# Side-chain replacements in an antibody Fv against ribosomal protein uL29

The target was bacterial large ribosomal subunit protein uL29: MKTNELRNLTTAEIEQKTKSLKEELFNLRFQLATGQLDNPTRIREVRKNIARAKTVLRERELGINNG

The starting Fv, numbered sequentially along each chain, was: VH: EVQLVESGGGLVQPGGSLRLSCAASGFTLSKVTMNWVRQAPGKGLEWVGEIGAKVLGGTTHYAESVKGRFTISRDDSKNSLYLQMNSLKTEDTAVYYCARSGYGYFPPLGEGGGSVPWGQGTTVTVSS VL: DIVMTQTPLSLSVTPGQPASISCKSSQSLVSIYGFSLLNWVLQKPGQSPQRLIYEASNRDSGVPDRFSGSGSGTDFTLKISRVEAEDVGVYYCMQNFPPHTFGQGTKLEIK

The two are predicted to dock like this:
Amino acid sequence: MKTNELRNLTTAEIEQKTKSLKEELFNLRFQLATGQLDNPTRIREVRKNIARAKTVLRERELGINNG
Amino acid sequence: EVQLVESGGGLVQPGGSLRLSCAASGFTLSKVTMNWVRQAPGKGLEWVGEIGAKVLGGTTHYAESVKGRFTISRDDSKNSLYLQMNSLKTEDTAVYYCARSGYGYFPPLGEGGGSVPWGQGTTVTVSS
Amino acid sequence: DIVMTQTPLSLSVTPGQPASISCKSSQSLVSIYGFSLLNWVLQKPGQSPQRLIYEASNRDSGVPDRFSGSGSGTDFTLKISRVEAEDVGVYYCMQNFPPHTFGQGTKLEIK
Repeated sequence: MKTNELRNLTTAEIEQKTKSLKEELFNLRFQLATGQLDNPTRIREVRKNIARAKTVLRERELGINNG
Repeated sequence: EVQLVESGGGLVQPGGSLRLSCAASGFTLSKVTMNWVRQAPGKGLEWVGEIGAKVLGGTTHYAESVKGRFTISRDDSKNSLYLQMNSLKTEDTAVYYCARSGYGYFPPLGEGGGSVPWGQGTTVTVSS
Repeated sequence: DIVMTQTPLSLSVTPGQPASISCKSSQSLVSIYGFSLLNWVLQKPGQSPQRLIYEASNRDSGVPDRFSGSGSGTDFTLKISRVEAEDVGVYYCMQNFPPHTFGQGTKLEIK
């Protein structure tokens, strides 16, 4: 998920996506802690996507890149 | 230039069906959330439903008044949005607009005037 | 559904004078990260609607700076500092949580 794709979304949509990604990250961390995680690169992907979403939300909070 | 053009309106009997189209140009319709909004004669605006950006899975939401009767879809190859209306009622009589969602589009090119574009509307009349 | 209530429903203003429109929501429009998800839309006579203000206070590009939005939570205001003839039309507030809802509209006229 690229940052420019996120910039096309409504604020509510980005917030909902961030919430679902955080839920996924929690589940992946549980799988890692129990030795059940088959795809550890997914944790890095989810963290990156959360960071990208938060960057766009911060831009909107600050009034940057409003078009 | 960003444009939205609605079509497919007409006269239909109660219980009938009609499909509206919205052709988009100047932006990629699948990258943004798109809406249908209607306005009954002499009345205010009423949101009908939305289809989310493809990156969000294209999830649809509907107003309670149309849920189960109307379906929103998208054809990426034609850059077009559709509203399938079934089991039409006289209270569905309105001008129907398609609109891009208000805060998602941030083009370096192709934004032609700053505001979120709305189409010009297409008229649906459900005869009593 | 979130109910949006506008007051007044009709407004007659002498050119050059200010105008103010109130919008109240039945529940808070503050998002998880603190954004006020309230838009203002204008429909001029014979035209399609156009957005003026998004997220309570941000003017869209090309909207004159005599338009300003304020408020948070459940109470929002659109102000026009100096009404001009081209400002005639119906103003709607809209909340931006699905399912989206509009206020009833406020018809602005010049007297």

Every structure and effect on binding described here was computed, not measured.

## Heavy Val32 to Tyr, heavy Tyr103 to Phe, light Tyr33 to Leu

Heavy Val32 grazed target Asn8, heavy Tyr103 contacted target Arg60 and Asn66, and light Tyr33 engaged target Glu15, Lys22 and Leu57. Under these replacements, predicted affinity went down, and the starting Fv remained the template. The mutant could not be placed reliably, so its contacts offered no explanation.

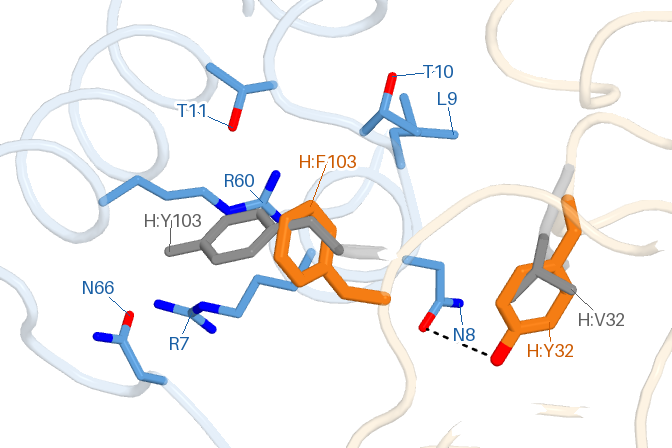
Heavy Tyr103 to Phe and Val32 to Tyr, with old side chains gray, new ones orange, and target residues, including Asn8, Arg60 and Asn66, blue. In every panel, a dashed line is a polar contact in that particular model; only those that persist from model to model count as bonds in the text.

## Light Ser31 to Asn, Tyr54 to Leu and Asn96 to Val

Light Ser31 hydrogen-bonded to target Glu15, light framework Tyr54 brushed target Asn66, and light Asn96 grazed target Thr10 and Ala12. This mutant ended up binding far worse in the model and was dropped. Its pose was too uncertain to suggest a cause.

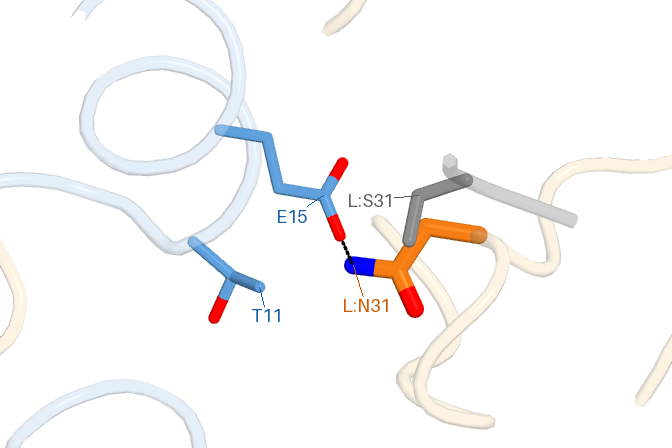
Light Ser31 to Asn, with target Thr11 and Glu15.

## Heavy Leu109 to Gly, heavy Gly113 to Gln, light Ile32 to Glu

Neither heavy residue, both in CDR-H3, touched the target consistently, while the backbone of light Ile32 hydrogen-bonded to target Glu15. Applied together, the replacements were predicted to benefit binding, and the mutant became the template. Light Glu32 kept the backbone bond, the heavy positions stayed free, and light Leu37 lost its packing against target Thr11. None of this explained the gain.

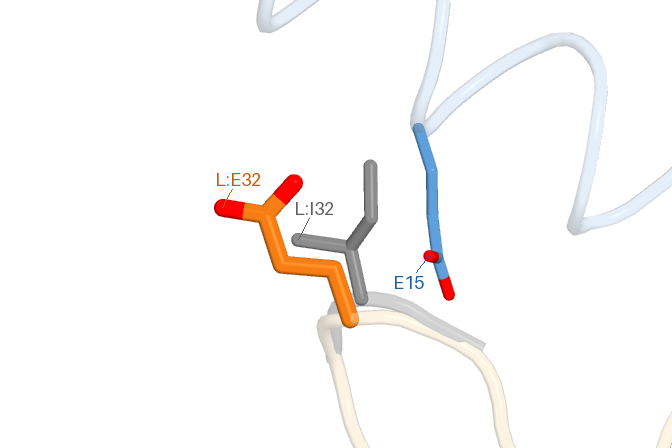
Light Ile32 to Glu, beside target Glu15.

## Heavy Val32 to Ile, Gly52 to Lys, Ser101 to Leu and Phe106 to Ile

Heavy Val32 grazed target Asn8, and heavy Ser101 brushed target Asn8 and Thr10. The other two had no steady partner in this template. When modeled, the set appeared to enhance binding, and all four were carried forward.

Heavy Lys52 in CDR-H2 formed a salt bridge with target Glu13, and the larger heavy Ile32 rested against target Asn8. Heavy Leu101 and Ile106 made only faint contact. Hydrogen bonds also appeared from heavy Arg100, Tyr103 and Tyr105 to target Asn8, Arg60 and Arg7, respectively. Charge pairing and a better-seated CDR-H3 may both have helped, but no replacement was tested alone.

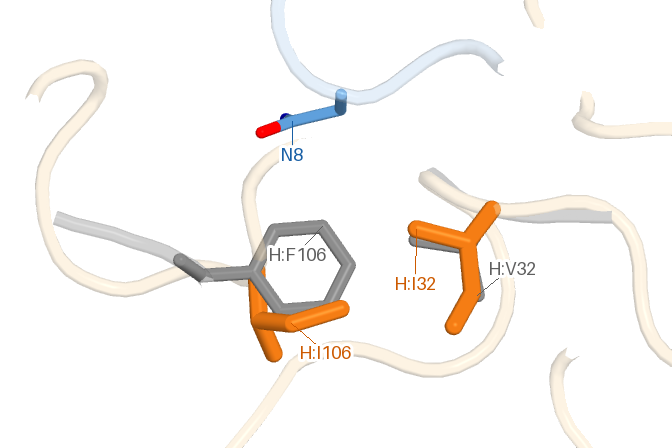
Heavy Phe106 to Ile and Val32 to Ile, with target Asn8.

## Light Glu55 to Arg

Light Glu55 in CDR-L2 hydrogen-bonded to target Thr11. In the modeled complex, the mutant bound far less favorably than the template, which was retained. Arginine lost that bond and sat near target Arg60, probably trading a useful acceptor for repulsion between positive charges.

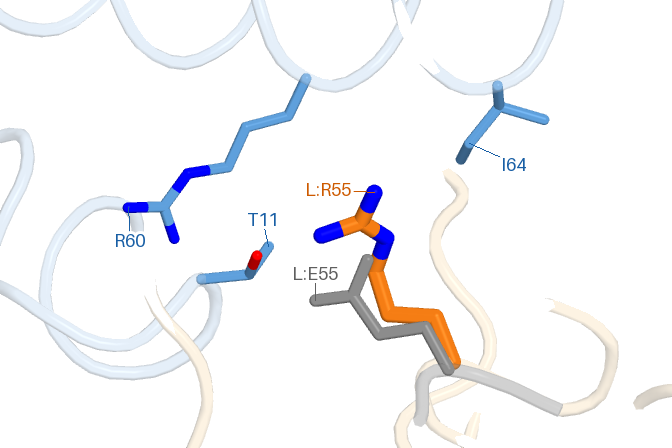
Light Glu55 to Arg, with target Thr11, Arg60 and Ile64.

## Heavy Arg100 to Gln

Heavy Arg100 in CDR-H3 hydrogen-bonded to the backbone of target Asn8. Under this replacement, predicted affinity fell, so arginine stayed. The shorter glutamine made no steady contact, and backbone bonds from heavy Tyr103 to target Arg60 and heavy Tyr105 to target Arg7 vanished. Arginine's reach probably helped hold the loop in place.

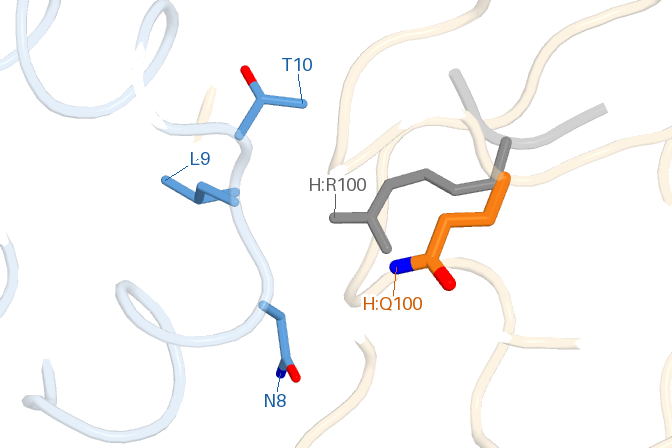
Heavy Arg100 to Gln, with target Asn8, Leu9 and Thr10.

## Heavy Pro107 to Ser

Heavy Pro107 in CDR-H3 rested against target Asn8. With serine, the modeled Fv ended up binding about as well as before, and the template was unchanged. Serine only skimmed that asparagine, suggesting that the proline's packing contributed little.

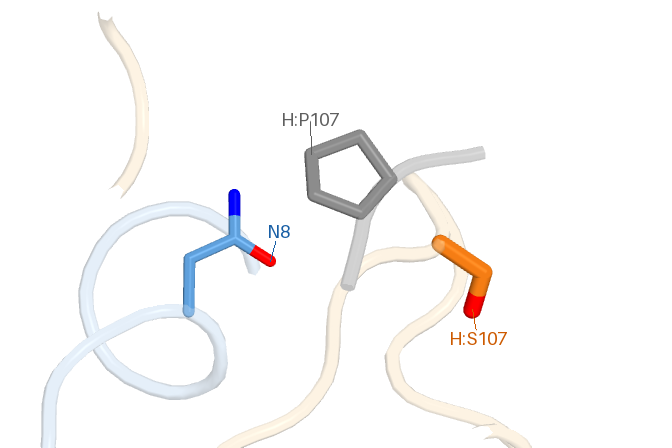
Heavy Pro107 to Ser, beside target Asn8.

## Light Asn96 to Asp

Light Asn96 in CDR-L3 made marginal contact with target Ala12. Applied to this template, the replacement was predicted to be beneficial, and it was adopted. Aspartate, similar in shape but negatively charged, kept the same faint contact. A longer-range electrostatic effect was possible, but the contacts did not explain the gain.

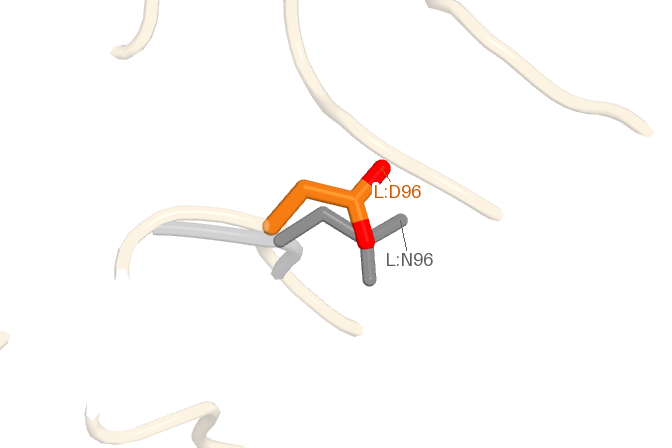
Light Asn96 to Asp, with no target residue close enough to draw.

## Heavy Val55 to Ala and Gln113 to Glu, light Tyr33 to Phe and Phe35 to Tyr

Heavy Val55 lay against target Met1, Glu5 and Leu9, and heavy Gln113 now engaged target Asn66 and Gly67. Light Tyr33 hydrogen-bonded to target Lys22, while light Phe35 covered target Thr11, Leu57, Arg60 and Glu61. The modeled combination appeared to impair binding and was set aside.

Heavy Ala55 reached only target Glu5, and heavy Glu113 merely brushed target Asn66. Light Phe33 lost its hydrogen bonds, and light Tyr35 gained one to target Glu61 but left target Arg60. The scattered losses probably outweighed the new bond.

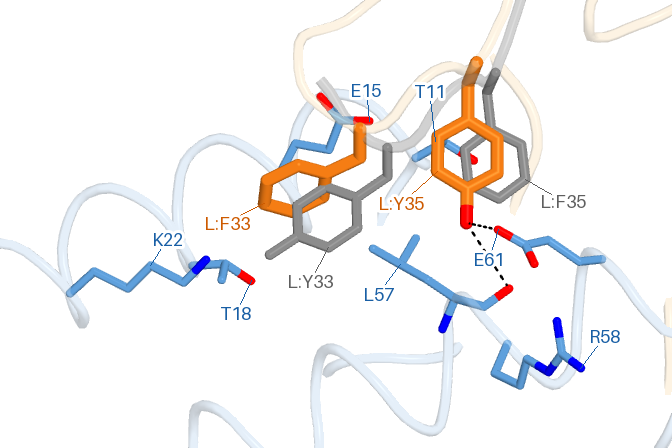
Light Phe35 to Tyr and Tyr33 to Phe, with target residues including Glu15, Lys22, Leu57 and Glu61.

## Heavy Lys31 to Ser, Pro107 to Gly and Gln113 to Tyr

Heavy Lys31 grazed target Asn8 and Leu9, heavy Pro107 leaned on target Asn8, and heavy Gln113 held target Asn66 and Gly67. In the computed complex, the mutant bound about as favorably as the template, which was kept. Heavy Ser31 and Gly107 skimmed target Asn8, and heavy Tyr113 had no steady partner. The lost contacts therefore seemed dispensable, at least in this combination.

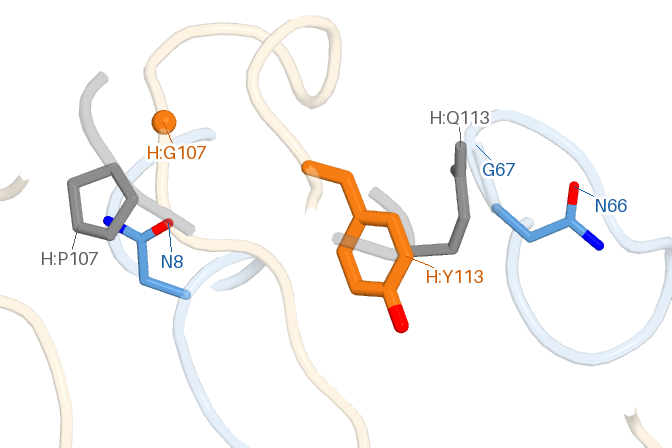
Heavy Gln113 to Tyr and Pro107 to Gly near target Asn8, Asn66 and Gly67, with the old binder laid onto the new pose.

## Heavy Ile106 to Leu

Heavy Ile106 in CDR-H3 only just reached target Asn8. Under this replacement, predicted affinity held steady, and isoleucine stayed. Leucine made the same slight contact, as might be expected of an isomer. A new hydrogen bond from heavy Tyr105 to the backbone of target Ile64 brought no evident advantage.

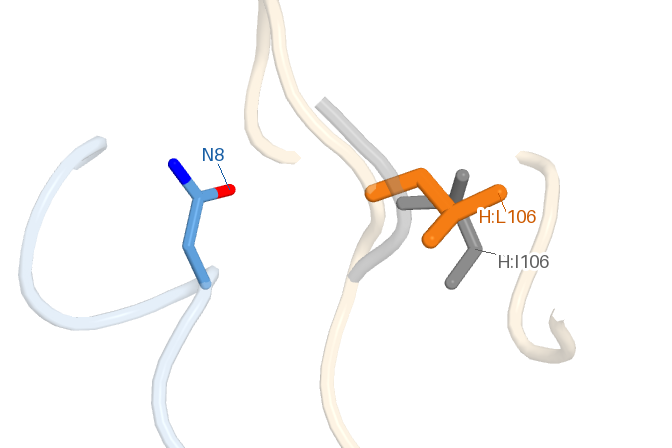
Heavy Ile106 to Leu, beside target Asn8.

## Heavy Leu56 to His

Heavy Leu56 in CDR-H2 nestled against target Leu9 and Glu13. With histidine, the Fv ended up binding far worse in the prediction, so leucine was retained. Histidine kept only the contact with target Glu13, and heavy Tyr103 stopped packing against target Arg60. A flat, polar ring was probably a poor match for the aliphatic target Leu9.

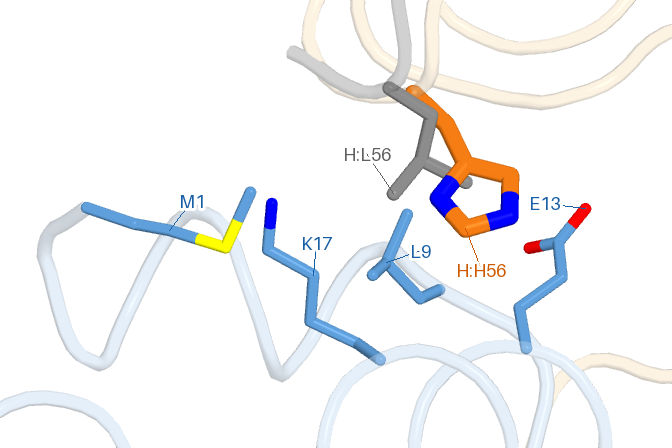
Heavy Leu56 to His, with target Met1, Leu9, Glu13 and Lys17.

## Heavy Tyr103 to Ser, heavy Gly104 to Phe, light Asp96 to Trp

Heavy Tyr103 lay against target Arg60 and hydrogen-bonded to target Thr11, Arg60 and Asn65. Heavy Gly104 grazed target Arg7, Asn8, Leu9 and Arg60, and light Asp96 brushed target Ala12. Applied together, the replacements were predicted to be detrimental and were not kept.

Heavy Ser103 bonded only to target Thr11, and the two new aromatics made little contact. Heavy Tyr105 shifted from target Arg7 to Arg60, while heavy Ile32 lost its packing against target Asn8. Redistributing bulk may have unsettled CDR-H3.

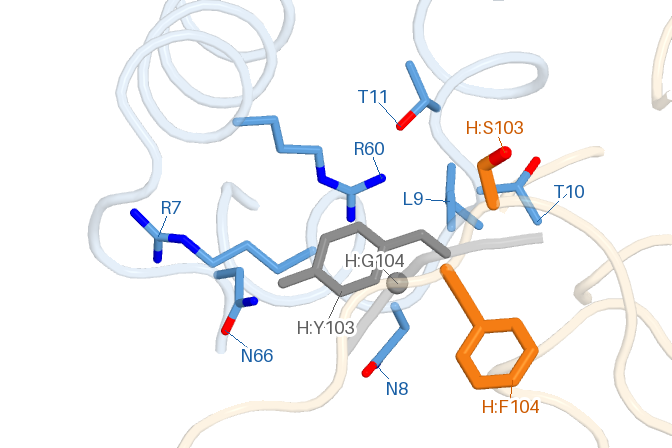
Heavy Tyr103 to Ser and Gly104 to Phe, with target residues including Arg7, Thr11 and Arg60.

## Heavy Leu101 to Tyr, Tyr105 to Glu and Gly112 to Asp, light Glu32 to Arg

Heavy Leu101 grazed target Thr10, heavy Tyr105 engaged target Arg7 and Asn65, and heavy Gly112 had no steady partner. The backbone of light Glu32 bonded to target Glu15. As modeled, this set appeared to impair binding severely, and the template stood.

Light Arg32 preserved its backbone bond, heavy Tyr101 and Asp112 made no lasting contact, and heavy Glu105 met target Gly67 instead of its former partners. Heavy Arg100 and Tyr103 also lost hydrogen bonds, suggesting a wider loosening of CDR-H3.

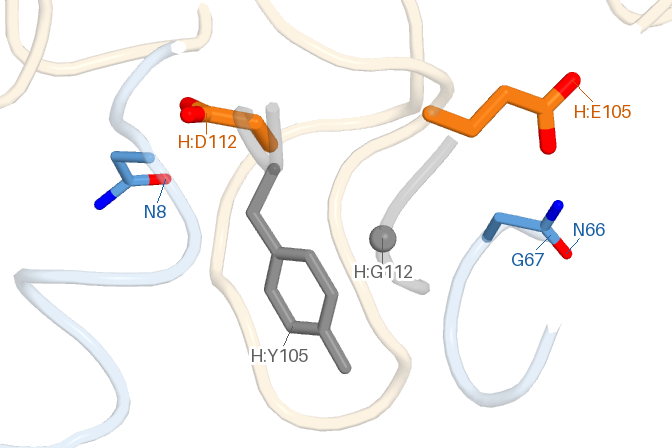
Heavy Tyr105 to Glu and Gly112 to Asp near target Asn8, Asn66 and Gly67, with the old binder laid onto the new pose.

## Light Tyr33 to Phe

Light Tyr33 in CDR-L1 lay against target Glu15 and Leu57 and hydrogen-bonded to target Lys22. In the modeled complex, the mutant bound about as favorably as the template, which stayed. Phenylalanine lost the lysine bond but kept the packing and the backbone bond to target Glu15, so the hydroxyl seemed to matter little.

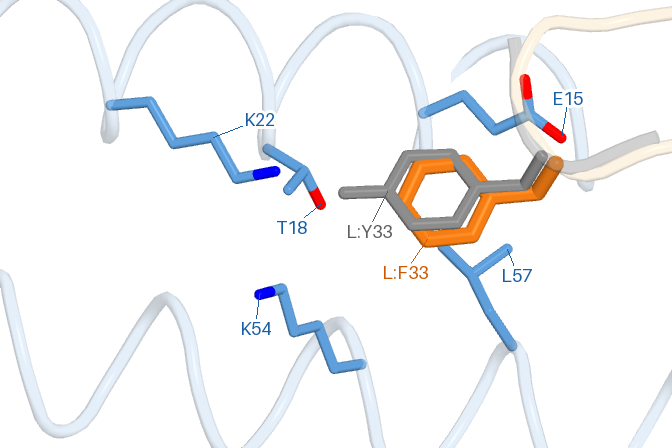
Light Tyr33 to Phe, with target residues including Glu15, Lys22 and Leu57.

## Heavy Lys31 to Gln, Arg100 to Gln and Leu101 to Asn, light Tyr33 to Arg

Heavy Lys31 and Leu101 made glancing contacts along target Asn8 to Thr10, heavy Arg100 held target Asn8 and Thr10, and light Tyr33 engaged target Glu15, Lys22 and Leu57. Under these replacements, predicted affinity went down, and none was kept.

Light Arg33 gained a salt bridge to target Glu61 but lost the tyrosine's hydrogen bonds, and light Glu32 approached the like-charged target Glu15. Heavy Gln100 disengaged and CDR-H3 lost backbone bonds, echoing the single glutamine mutant and probably contributing to the decline.

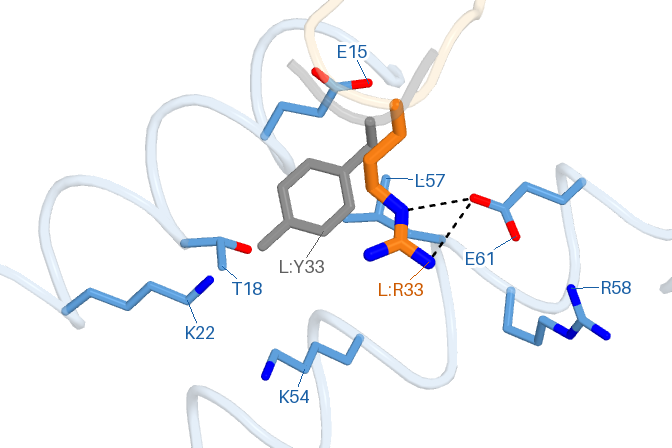
Light Tyr33 to Arg, with target residues including Glu15, Leu57 and Glu61.

## Heavy Ala53 to Ile, heavy Tyr103 to Thr, light Phe35 to Tyr

Heavy Ala53 grazed target Leu9, heavy Tyr103 linked target Thr11, Arg60 and Asn65, and light Phe35 covered target Thr11, Leu57, Arg60 and Glu61. This mutant ended up with far worse predicted binding and was discarded.

Heavy Ile53 settled against target Leu9, but heavy Thr103 made only faint contacts, and light Tyr35 lost target Arg60 and Glu61. A weaker hold around that arginine was a plausible cause.

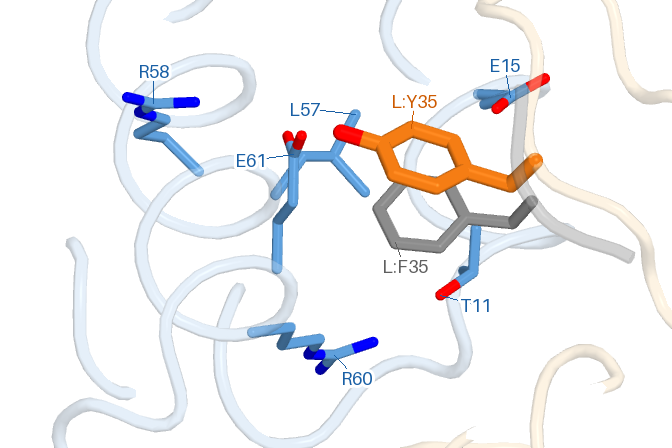
Light Phe35 to Tyr, with target residues including Thr11, Leu57, Arg60 and Glu61.

## Heavy Leu56 to Asn, Tyr105 to Ser and Gln113 to His, light Tyr33 to His

Heavy Leu56 touched target Leu9 and Glu13, heavy Tyr105 held target Arg7 and Asn65, and heavy Gln113 met target Asn66 and Gly67. Light Tyr33 engaged target Glu15, Lys22 and Leu57. When modeled, the combination appeared to impair binding greatly, leaving the template unchanged.

Heavy Asn56 still touched target Leu9 and bonded to target Lys17, but left target Glu13. Light His33 traded the bond to target Lys22 for another to target Glu15. Heavy Ser105 kept only slight contact, and heavy His113 none that lasted. The new polar bonds apparently could not compensate for lost packing.

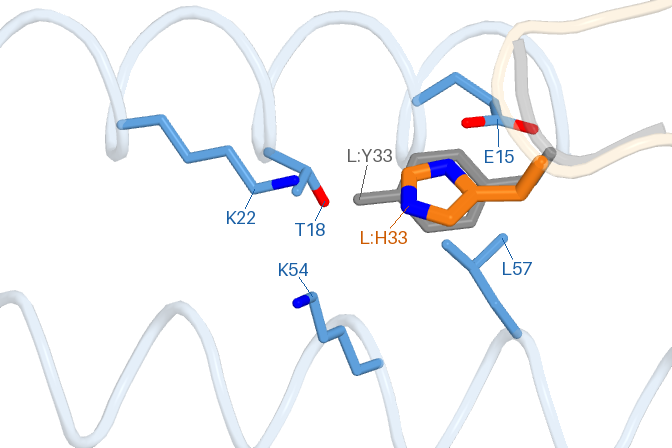
Light Tyr33 to His, with target residues including Glu15, Lys22 and Leu57.

## The resulting Fv and what the predictions favor

The best design was the template that emerged from light Asn96 to Asp, predicted to bind far better than the start: VH: EVQLVESGGGLVQPGGSLRLSCAASGFTLSKITMNWVRQAPGKGLEWVGEIKAKVLGGTTHYAESVKGRFTISRDDSKNSLYLQMNSLKTEDTAVYYCARLGYGYIPPGGEGQGSVPWGQGTTVTVSS VL: DIVMTQTPLSLSVTPGQPASISCKSSQSLVSEYGFSLLNWVLQKPGQSPQRLIYEASNRDSGVPDRFSGSGSGTDFTLKISRVEAEDVGVYYCMQDFPPHTFGQGTKLEIK

It carried heavy Ile32, Lys52, Leu101, Ile106, Gly109 and Gln113, with light Glu32 and Asp96. Its interface was modeled with moderate confidence.

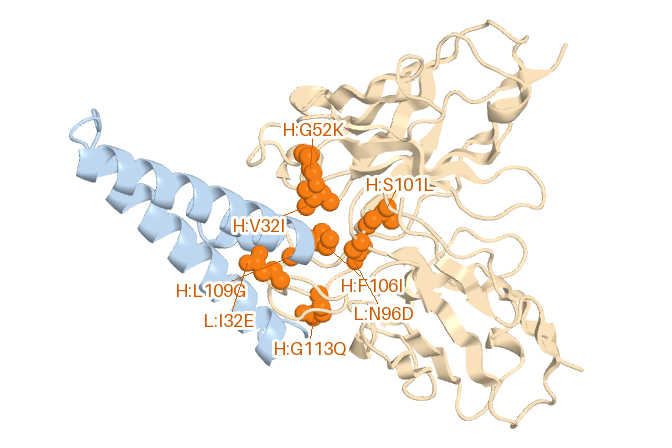
The final complex, with the target pale blue, the binder pale orange, and side chains that differ from the start as orange spheres.

In the heavy chain, the predictions favored aliphatic side chains at 55 and 56 against target Leu9, with Thr33 and the positive Lys52 addressing target Glu13. CDR-H3 did best with the long Arg100 reaching the backbone of target Asn8, and with tyrosines at 103 and 105 against target Arg60 and Arg7. Of these, only positions 56 and 100 were tested singly.

In the light chain, they favored acidic residues at 55, beside target Thr11, and at 96. An aromatic ring at 33, with or without its hydroxyl, suited target Glu15 and Leu57. Combined mutants also tentatively supported keeping light Ser31 and Phe35.

Heavy positions 31, 106, 107 and 113 tolerated some variation. The predictions argued against a positive charge at light 55 near target Arg60, polar side chains at heavy 56, and shortening the side chains that appeared to anchor CDR-H3.